The target is an OB domain-containing protein from the archaeal order Methanomassiliicoccales, and the sequence used may be just one domain of it. The binder, an antibody Fv, sits against several of its strands and their adjoining loops.

Target sequence: MNFTIKEAPGIGVEMANVKKIVDLKDREEVTMEVEVVKIFAPREFIRKDGRPGKVRNIMVKDDTGDCRLALWDDDTDLIERLGITVGSRLRCQDCYVKQTDYGTDVGKGKKGSIALI

Starting antibody: VH: DVQLQESGPSLVKPSQTLSLTCSVTGDSSRLLGWSWIRKFPGNRLEYMGYVWIDGDPGYNPSLKSRISITRDTSKNQYYLDLNSVTTEDTATYYCANMFRFYWGQGTLVTVSA VL: DIVLTQSPATLSVTPGNSVSLSCRASQSIGKQLHWYQQKSHESPRLLIKYASTLESGIPSRFSGSGSGTDFTLSINSVETEDFGMYFCQQSYGDLYTFGGGTKLEIK

Backbone model:
Amino acid sequence: MNFTIKEAPGIGVEMANVKKIVDLKDREEVTMEVEVVKIFAPREFIRKDGRPGKVRNIMVKDDTGDCRLALWDDDTDLIERLGITVGSRLRCQDCYVKQTDYGTDVGKGKKGSIALI
Amino acid sequence: DVQLQESGPSLVKPSQTLSLTCSVTGDSSRLLGWSWIRKFPGNRLEYMGYVWIDGDPGYNPSLKSRISITRDTSKNQYYLDLNSVTTEDTATYYCANMFRFYWGQGTLVTVSA
Amino acid sequence: DIVLTQSPATLSVTPGNSVSLSCRASQSIGKQLHWYQQKSHESPRLLIKYASTLESGIPSRFSGSGSGTDFTLSINSVETEDFGMYFCQQSYGDLYTFGGGTKLEIK
């Protein structure tokens, strides 16, 4: 019988930073597990310094809320590279939270990662 | 701040199409979709459907053969069309954003011969 | 469809007393349950979002609790301005639904 260890339980996946959307706080870096509700097309824009930029908005949810996941620049291609569709479940690891009066935004950033689960 | 205002006829005859407009003003740049809800005379609320700002809609199955929700993002306006109305469609109609809980003031539409 | 059943349909209370309003979902919806107040001729006013989060500007005498299928809106020391209709609404499913409402009236 072949035995496969997919991941080391407990230590590398400790739930210290895994948060539900209702518990997200401004300026945190978090891990969350969410379902994709809506994927928008990438949009191009011009930054204040004149450099081109690109953003792609994704609406995601868990059982406690919803939020906007923003993918920037080269990360806008992650949707196609990972085969993400509406209904996909995602693990968003070490992503940053920006919370305003208008809603909760989550971004991947340079340190974050997004994977299908 | 964001404000929503419904507009359209207050009286529609049976078998006609009810057409309403939601006009959105203020800073709506973070809001990605809009919904229509109605309240019947008996205080029952019904979620009718929504449209995302890219035009992708979703509808209550009980209305799916009769409803269309569309938008014009250049005007920041969102539209409800309900075909083949009967007196049972008499209600106050609201537009809303259900992610940030913004509601319009509502507009009463009476369906009567 | 996710059915939300509110009880009681009508609740008579003397100002100063406390009350609890019930909302039960036909399947688990986690914390995707919101509470509104609606007075005559007004738009629904959000009180509680995501089961227990008090909306900004809402008096602290309002509170919400529950998860899964059973949810409660509590009003501590009801004031005369609190009379009106109360609705729960779920945002878990693709189709949002509302409860039938509870009328809070003066005893």

The site has a hydrophobic patch (V37, F40, M59) bordered by positively charged K38 and R68, an acidic turn running from D62 to D66 just after K61, and a loop carrying Y102. Antibody residues take the prefix H: (heavy chain) or L: (light chain), while target residues have none. Numbering is sequential along each chain. All structures and outcomes here are computed predictions, not laboratory measurements.

## Trial 1: H:R100K/L:Y92M

In CDR-H3, H:R100 hydrogen-bonds to the Y102 backbone and rests against Y102 and G103. In CDR-L3, L:Y92 makes a backbone hydrogen bond with K61. Replacing them with lysine and methionine is predicted to be neutral, so the starting design stays.

The pose shifts: H:K100 forms a salt bridge with D66, and the backbone hydrogen bond at L:M92 goes to K38. H:Y50 reaches F40 and H:W52 reaches R68, but H:D54 nears the similarly charged D105. Gains and losses seem to cancel.

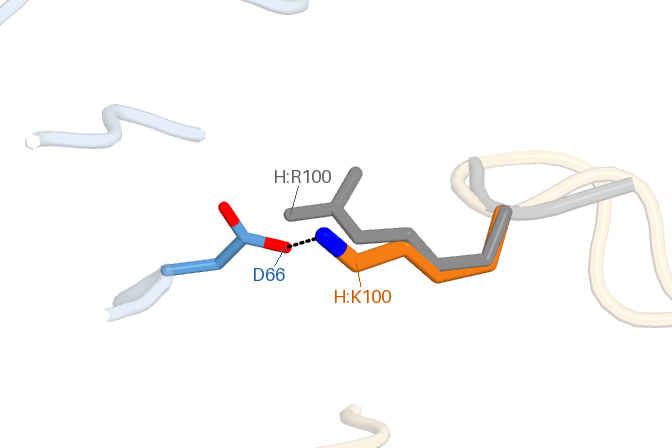
H:R100K near D66, with the old binder laid onto the new pose; in all close-ups the old side chain is gray, the new one orange and target residues blue. Throughout, dashed lines are the polar contacts of just the one model drawn; some don't hold up in repeat predictions, and the text doesn't count them.

## Trial 2: L:Q32R

L:Q32, in CDR-L1, hydrogen-bonds to the D62 backbone and lies against D63. The calculation favors arginine here, and this becomes the best design so far.

In a shifted pose, L:R32 keeps those contacts and adds a salt bridge with D66 and a hydrogen bond to the G65 backbone. Elsewhere, H:R100 bonds to the D101 backbone and H:L32 leaves R68. Arginine's long, positive side chain can donate several hydrogen bonds, which probably suits the acidic turn enough to outweigh lying against positive K61.

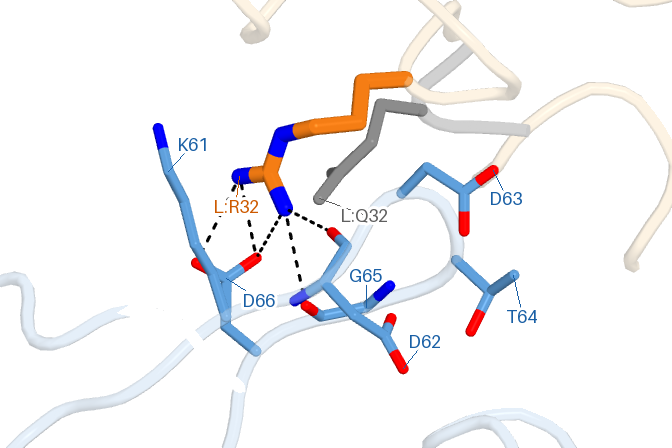
L:Q32R beside the target stretch from K61 to D66.

## Trial 3: L:K31A/L:Y92K

With L:R32 in place, L:K31 rests on D63 and L:Y92 only grazes K61. Changing them to alanine and lysine is predicted to be beneficial, and both replacements join the best design so far.

L:A31 still touches D63, and L:K92 makes a backbone hydrogen bond with K61. In effect, a positive charge moves from CDR-L1 to CDR-L3, where it may be better placed, but neither replacement can be credited alone.

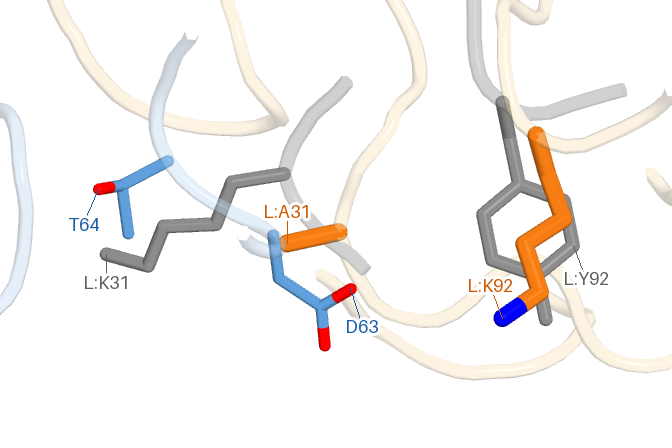
L:K31A/L:Y92K with D63 and T64.

## Trial 4: H:D54E

H:D54, in CDR-H2, forms a salt bridge with K38 and leans on F40. Glutamate keeps the charge and adds one methylene group. The replacement is strongly disfavored by the calculation and is dropped.

No reliable pose emerges, so the new contacts are unknown. Charge alone is evidently insufficient; perhaps only the shorter side chain fits beside F40 while pairing with K38.

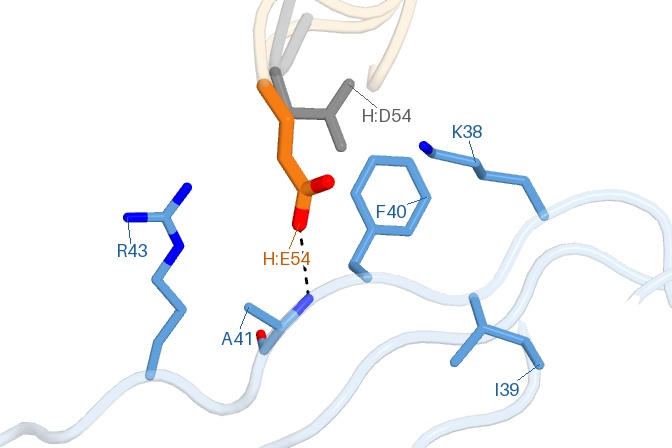
H:D54E near K38, F40 and R43.

## Trial 5: H:D56F

H:D56, also in CDR-H2, makes its own salt bridge with K38. Phenylalanine in its place is predicted to be deleterious and is not kept.

H:F56 hardly reaches K38. The likely cost is a lost charge pair, with no hydrophobic packing gained in return.

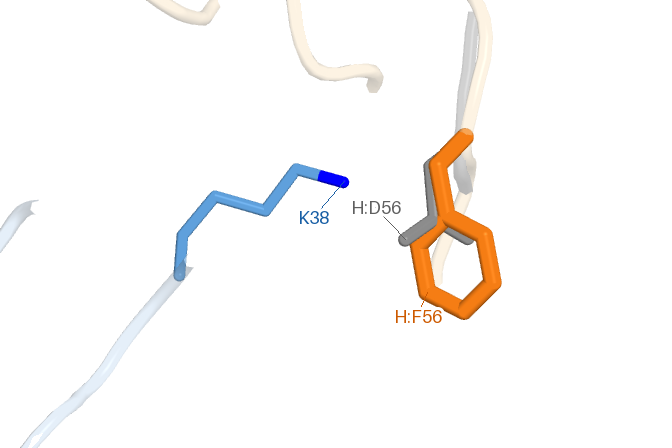
H:D56F and the target's K38.

## Trial 6: H:D54R

This replacement reverses the charge of H:D54, the aspartate that pairs with K38 and touches F40. The calculation strongly disfavors it, and the aspartate stays.

The complex cannot be modelled with confidence. Arginine would bring bulk and a positive charge toward K38. Taken with glutamate, it suggests that this position needs a short side chain, probably an acidic one.

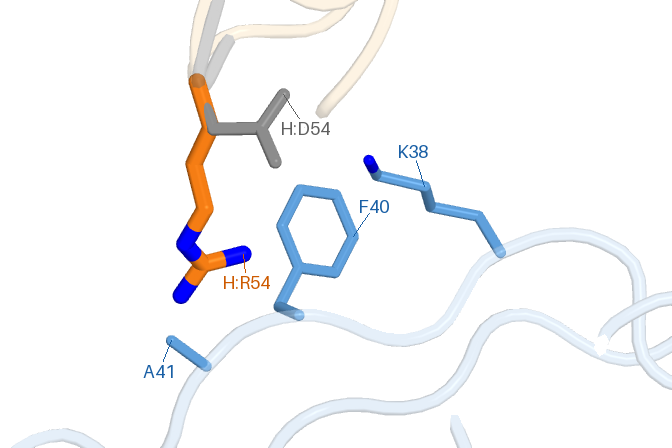
H:D54R near K38, F40 and A41, with the variant laid onto the earlier design's pose.

## Trial 7: L:Y50I

L:Y50, in CDR-L2, lies across T64 and G65 and hydrogen-bonds to D66. Isoleucine here is predicted to be strongly deleterious, leaving the best design so far unchanged.

L:I50 touches T64 and V22, but loses G65 and the bond to D66. Glycine leaves the backbone exposed, and a flat ring probably covers it better than a branched side chain can.

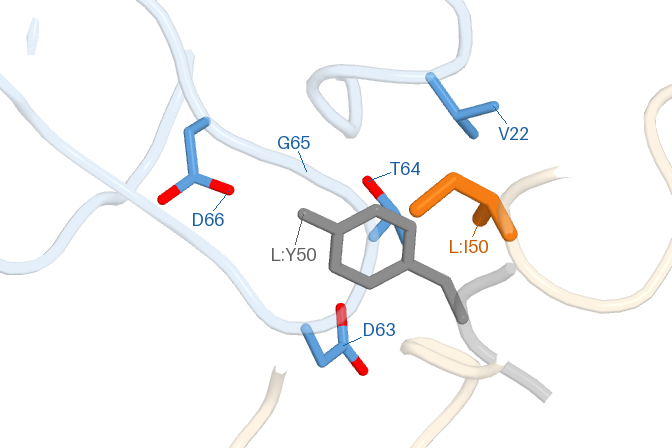
L:Y50I with V22 and the stretch from D63 to D66.

## Trial 8: H:W52L/L:A31L

H:W52, in CDR-H2, spreads over V37, K38, F40 and M59, while L:A31 touches D63. Both become leucine. The pair is strongly disfavored by the calculation and is discarded.

The model finds no trustworthy pose. Leucine may be too small to cover the hydrophobic patch as tryptophan does, though crowding near D63 by L:L31 could also contribute.

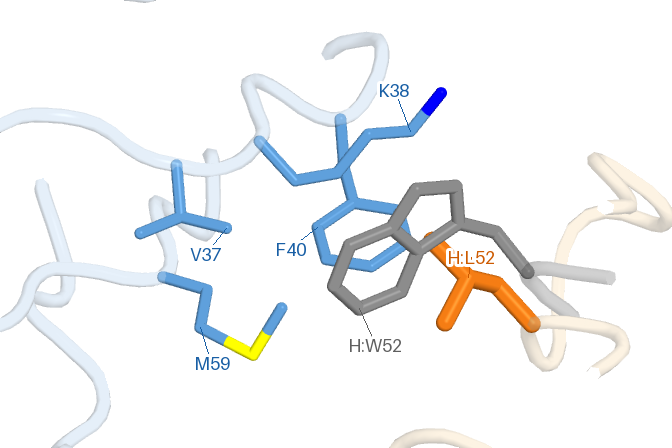
H:W52L with V37, K38, F40 and M59.

## Trial 9: H:D56Y

H:D56, salt-bridged to K38, now becomes tyrosine, an aromatic residue with a polar tip. The predicted effect is deleterious, so the aspartate remains.

Like phenylalanine, H:Y56 makes only marginal contact with K38. A neutral hydroxyl apparently cannot stand in for the carboxylate.

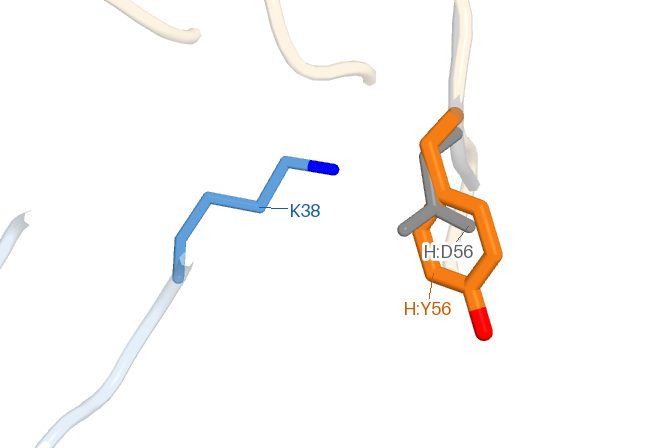
H:D56Y beside K38.

## Trial 10: L:Y50N

Asparagine, small and polar, replaces the L:Y50 ring that covers T64 and G65 and bonds to D66. The calculation disfavors it, though less than isoleucine, and it is set aside.

L:N50 only brushes T64 and G65 and misses D66. Its neighbors pick up contacts: L:R32 meets T64 and G65, and L:A31 makes a backbone-to-backbone hydrogen bond with D63. These may partly offset the missing ring.

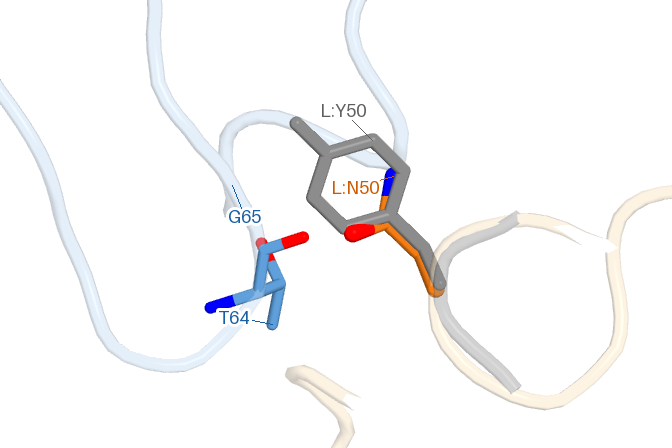
L:Y50N near T64 and G65, with the old binder laid onto the new pose.

## Trial 11: L:Y50L

Leucine is next in place of L:Y50, which contacts T64, G65 and D66. It is predicted to be strongly deleterious and is not adopted.

L:L50 still lies against T64 and G65 but cannot hydrogen-bond to D66. Hydrophobic contact alone thus seems inadequate. The tyrosine's hydroxyl, its flat shape or both probably matter.

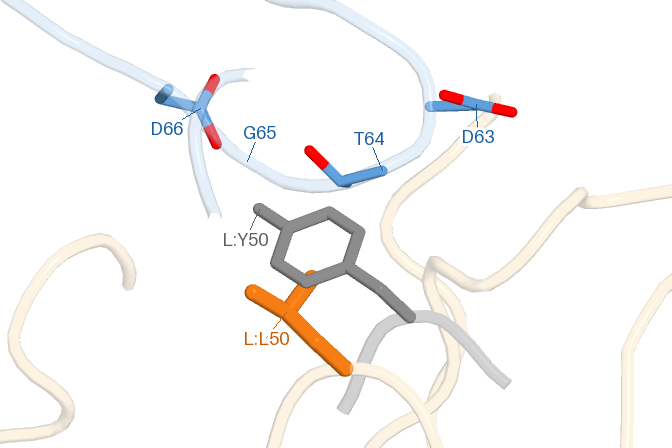
L:Y50L with D63, T64, G65 and D66.

## Trial 12: H:R30K/L:R32F

H:R30, in CDR-H1, touches Y102 and pairs with D105, but sits near positive R68. L:R32 rests on K61 and D63, bonds to the D62 backbone and pairs with D66. The calculation strongly disfavors changing them to lysine and phenylalanine, and both arginines stay.

H:K30 keeps the D105 salt bridge but leaves Y102 and lies near both R68 and K98. H:D27 and H:Y102 pick up contacts with the target's Y102. L:F32 lies along K61 to D63 without the hydrogen bond or salt bridge. That loss is a plausible cause, given trial 2, but the two effects cannot be separated.

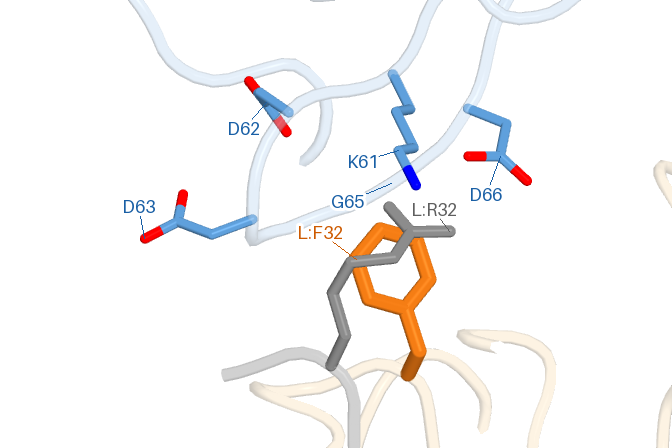
L:R32F with K61, D62, D63, G65 and D66.

## Trial 13: H:L32I/H:F99I

H:L32, in CDR-H1, contacts F40, M59 and R68, and H:F99, in CDR-H3, rests on M59 and D66. Isoleucine at both positions is predicted to be deleterious, and neither is carried forward.

H:I32 keeps F40 and M59 but loses R68, while H:I99 scarcely meets M59 or D66. Both remain hydrophobic, so poorer shape and reach are the likely problem, at either position or both.

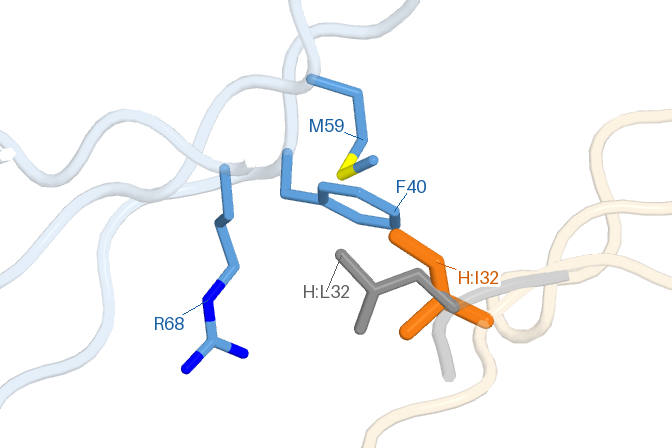
H:L32I with F40, M59 and R68.

## Trial 14: H:D56V

Valine, close to aspartate in size, replaces H:D56 opposite K38. This is disfavored by the calculation, and the best design so far stands.

H:V56 makes little contact with K38. A small uncharged residue loses out just as the large ones do, pointing to the missing negative charge more than to bulk.

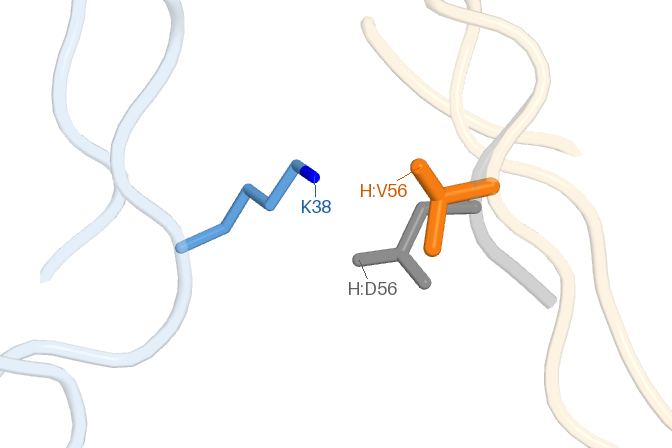
H:D56V next to K38.

## Trial 15: H:R100H/L:Y50Q

In the best design so far, H:R100 rests on G103, and L:Y50 covers T64 and G65 while bonding to D66. Histidine and glutamine together have a deleterious predicted effect and are left behind.

H:H100 touches Y102 and bonds to its backbone, while L:Q50 retains only T64. L:A31 gains a backbone hydrogen bond with D63, L:K92 pairs with D63, and L:R32 is no longer close to the charge of K61. Losing the tyrosine probably outweighs all this, as the earlier replacements there suggest; the histidine's own effect is unresolved.

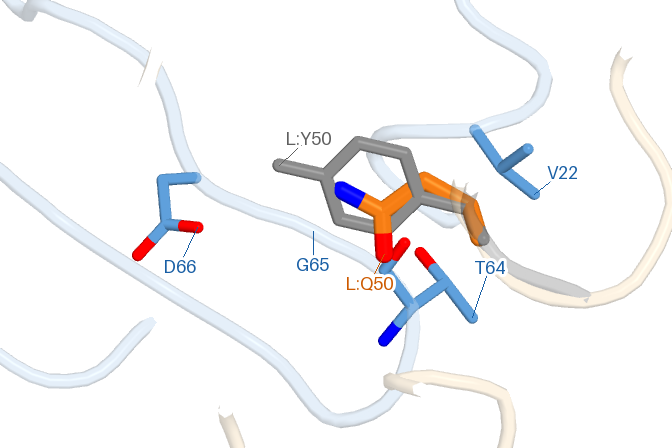
L:Y50Q near V22, T64, G65 and D66, with the old binder laid onto the new pose.

## Trial 16: H:R30Y

H:R30 touches Y102 and forms a salt bridge with D105, close to the like charge of R68. Tyrosine here is favored by the calculation and gives a new best design so far.

H:Y30 keeps the Y102 contact, shedding both the salt bridge and the repulsion. In the light chain, L:K92 gains a salt bridge with D63. A neutral ring against Y102 may suit this spot, with its mixed charges, better than arginine does.

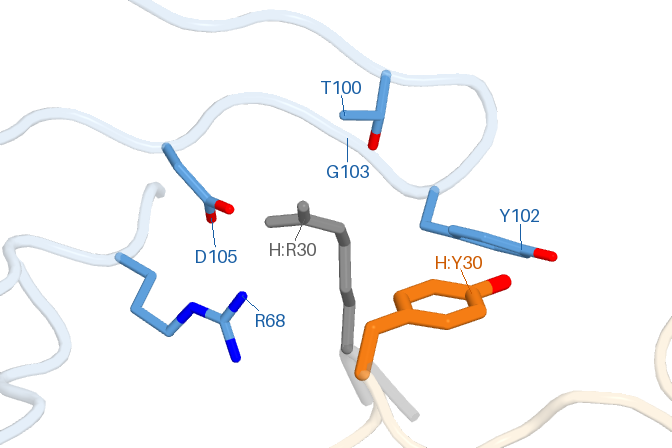
H:R30Y with R68, Y102 and D105.

## Trial 17: H:Y30F

Phenylalanine removes only the hydroxyl from H:Y30, which rests on Y102. The replacement is predicted to be neutral, and tyrosine is retained.

H:F30 also lies against Y102, although H:D27 loses a hydrogen bond to that residue. The ring appears to do the work, with little help from the hydroxyl.

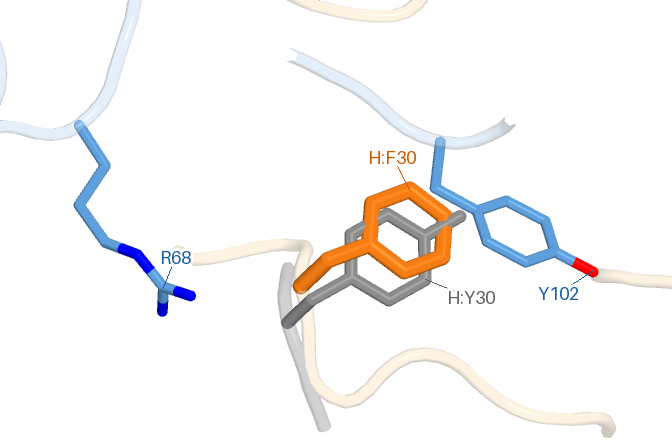
H:Y30F near R68 and Y102.

## Trial 18: H:Y30N

Asparagine swaps the H:Y30 ring on Y102 for a small amide. The calculation disfavors this, so the tyrosine stays.

H:N30 still touches Y102 and adds a hydrogen bond to R68. That bond apparently does not repay the loss of a broad aromatic surface, so simply being uncharged is not enough here.

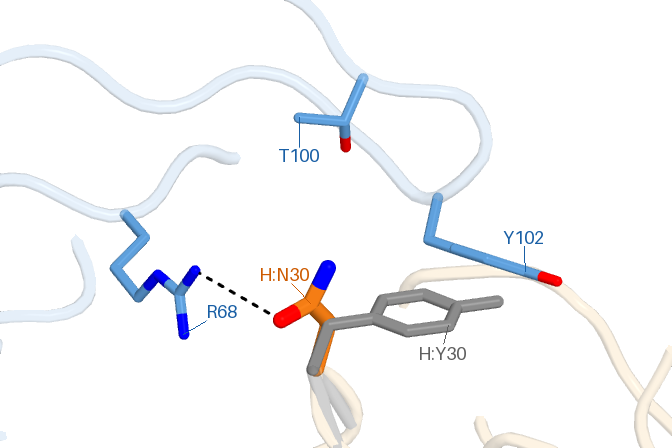
H:Y30N with R68, T100 and Y102.

## The resulting design

The best design overall comes from trial 16 and carries H:R30Y/L:K31A/L:Q32R/L:Y92K. The calculation strongly favors it over the starting antibody, though its modelled interface is only moderately confident.

Final antibody: VH: DVQLQESGPSLVKPSQTLSLTCSVTGDSSYLLGWSWIRKFPGNRLEYMGYVWIDGDPGYNPSLKSRISITRDTSKNQYYLDLNSVTTEDTATYYCANMFRFYWGQGTLVTVSA VL: DIVLTQSPATLSVTPGNSVSLSCRASQSIGARLHWYQQKSHESPRLLIKYASTLESGIPSRFSGSGSGTDFTLSINSVETEDFGMYFCQQSKGDLYTFGGGTKLEIK

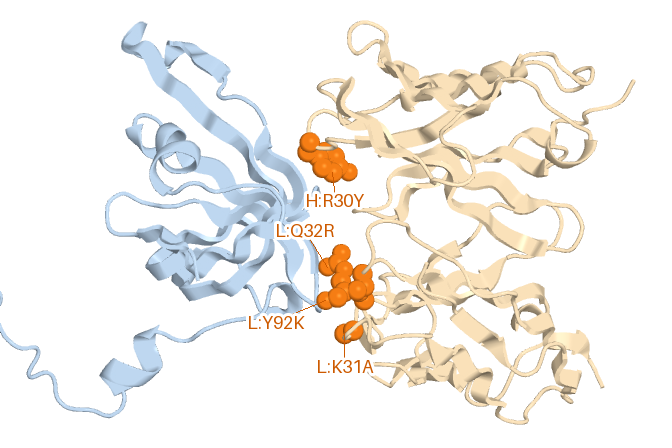
The whole final complex, with the target pale blue, the binder pale orange and side chains that differ from the start as orange spheres.

At the acidic turn, the predictions favor positive charge and hydrogen-bond donors: L:R32 reaching D66 and the backbone, and L:Y50 covering T64 and G65 while bonding to D66. L:K92, which pairs with D63 in the final model, is favored together with L:A31. Aliphatic and amide substitutes for L:Y50 are best avoided.

At K38, they favor aspartates at both H:D54 and H:D56, and argue against lengthening the first or making the second uncharged. Over the F40 and M59 patch, they favor keeping H:W52, H:L32 and H:F99 over smaller or differently branched side chains, although these were changed only in pairs. Beside Y102, they favor an uncharged aromatic ring, H:Y30 or H:F30, over arginine or a small polar residue.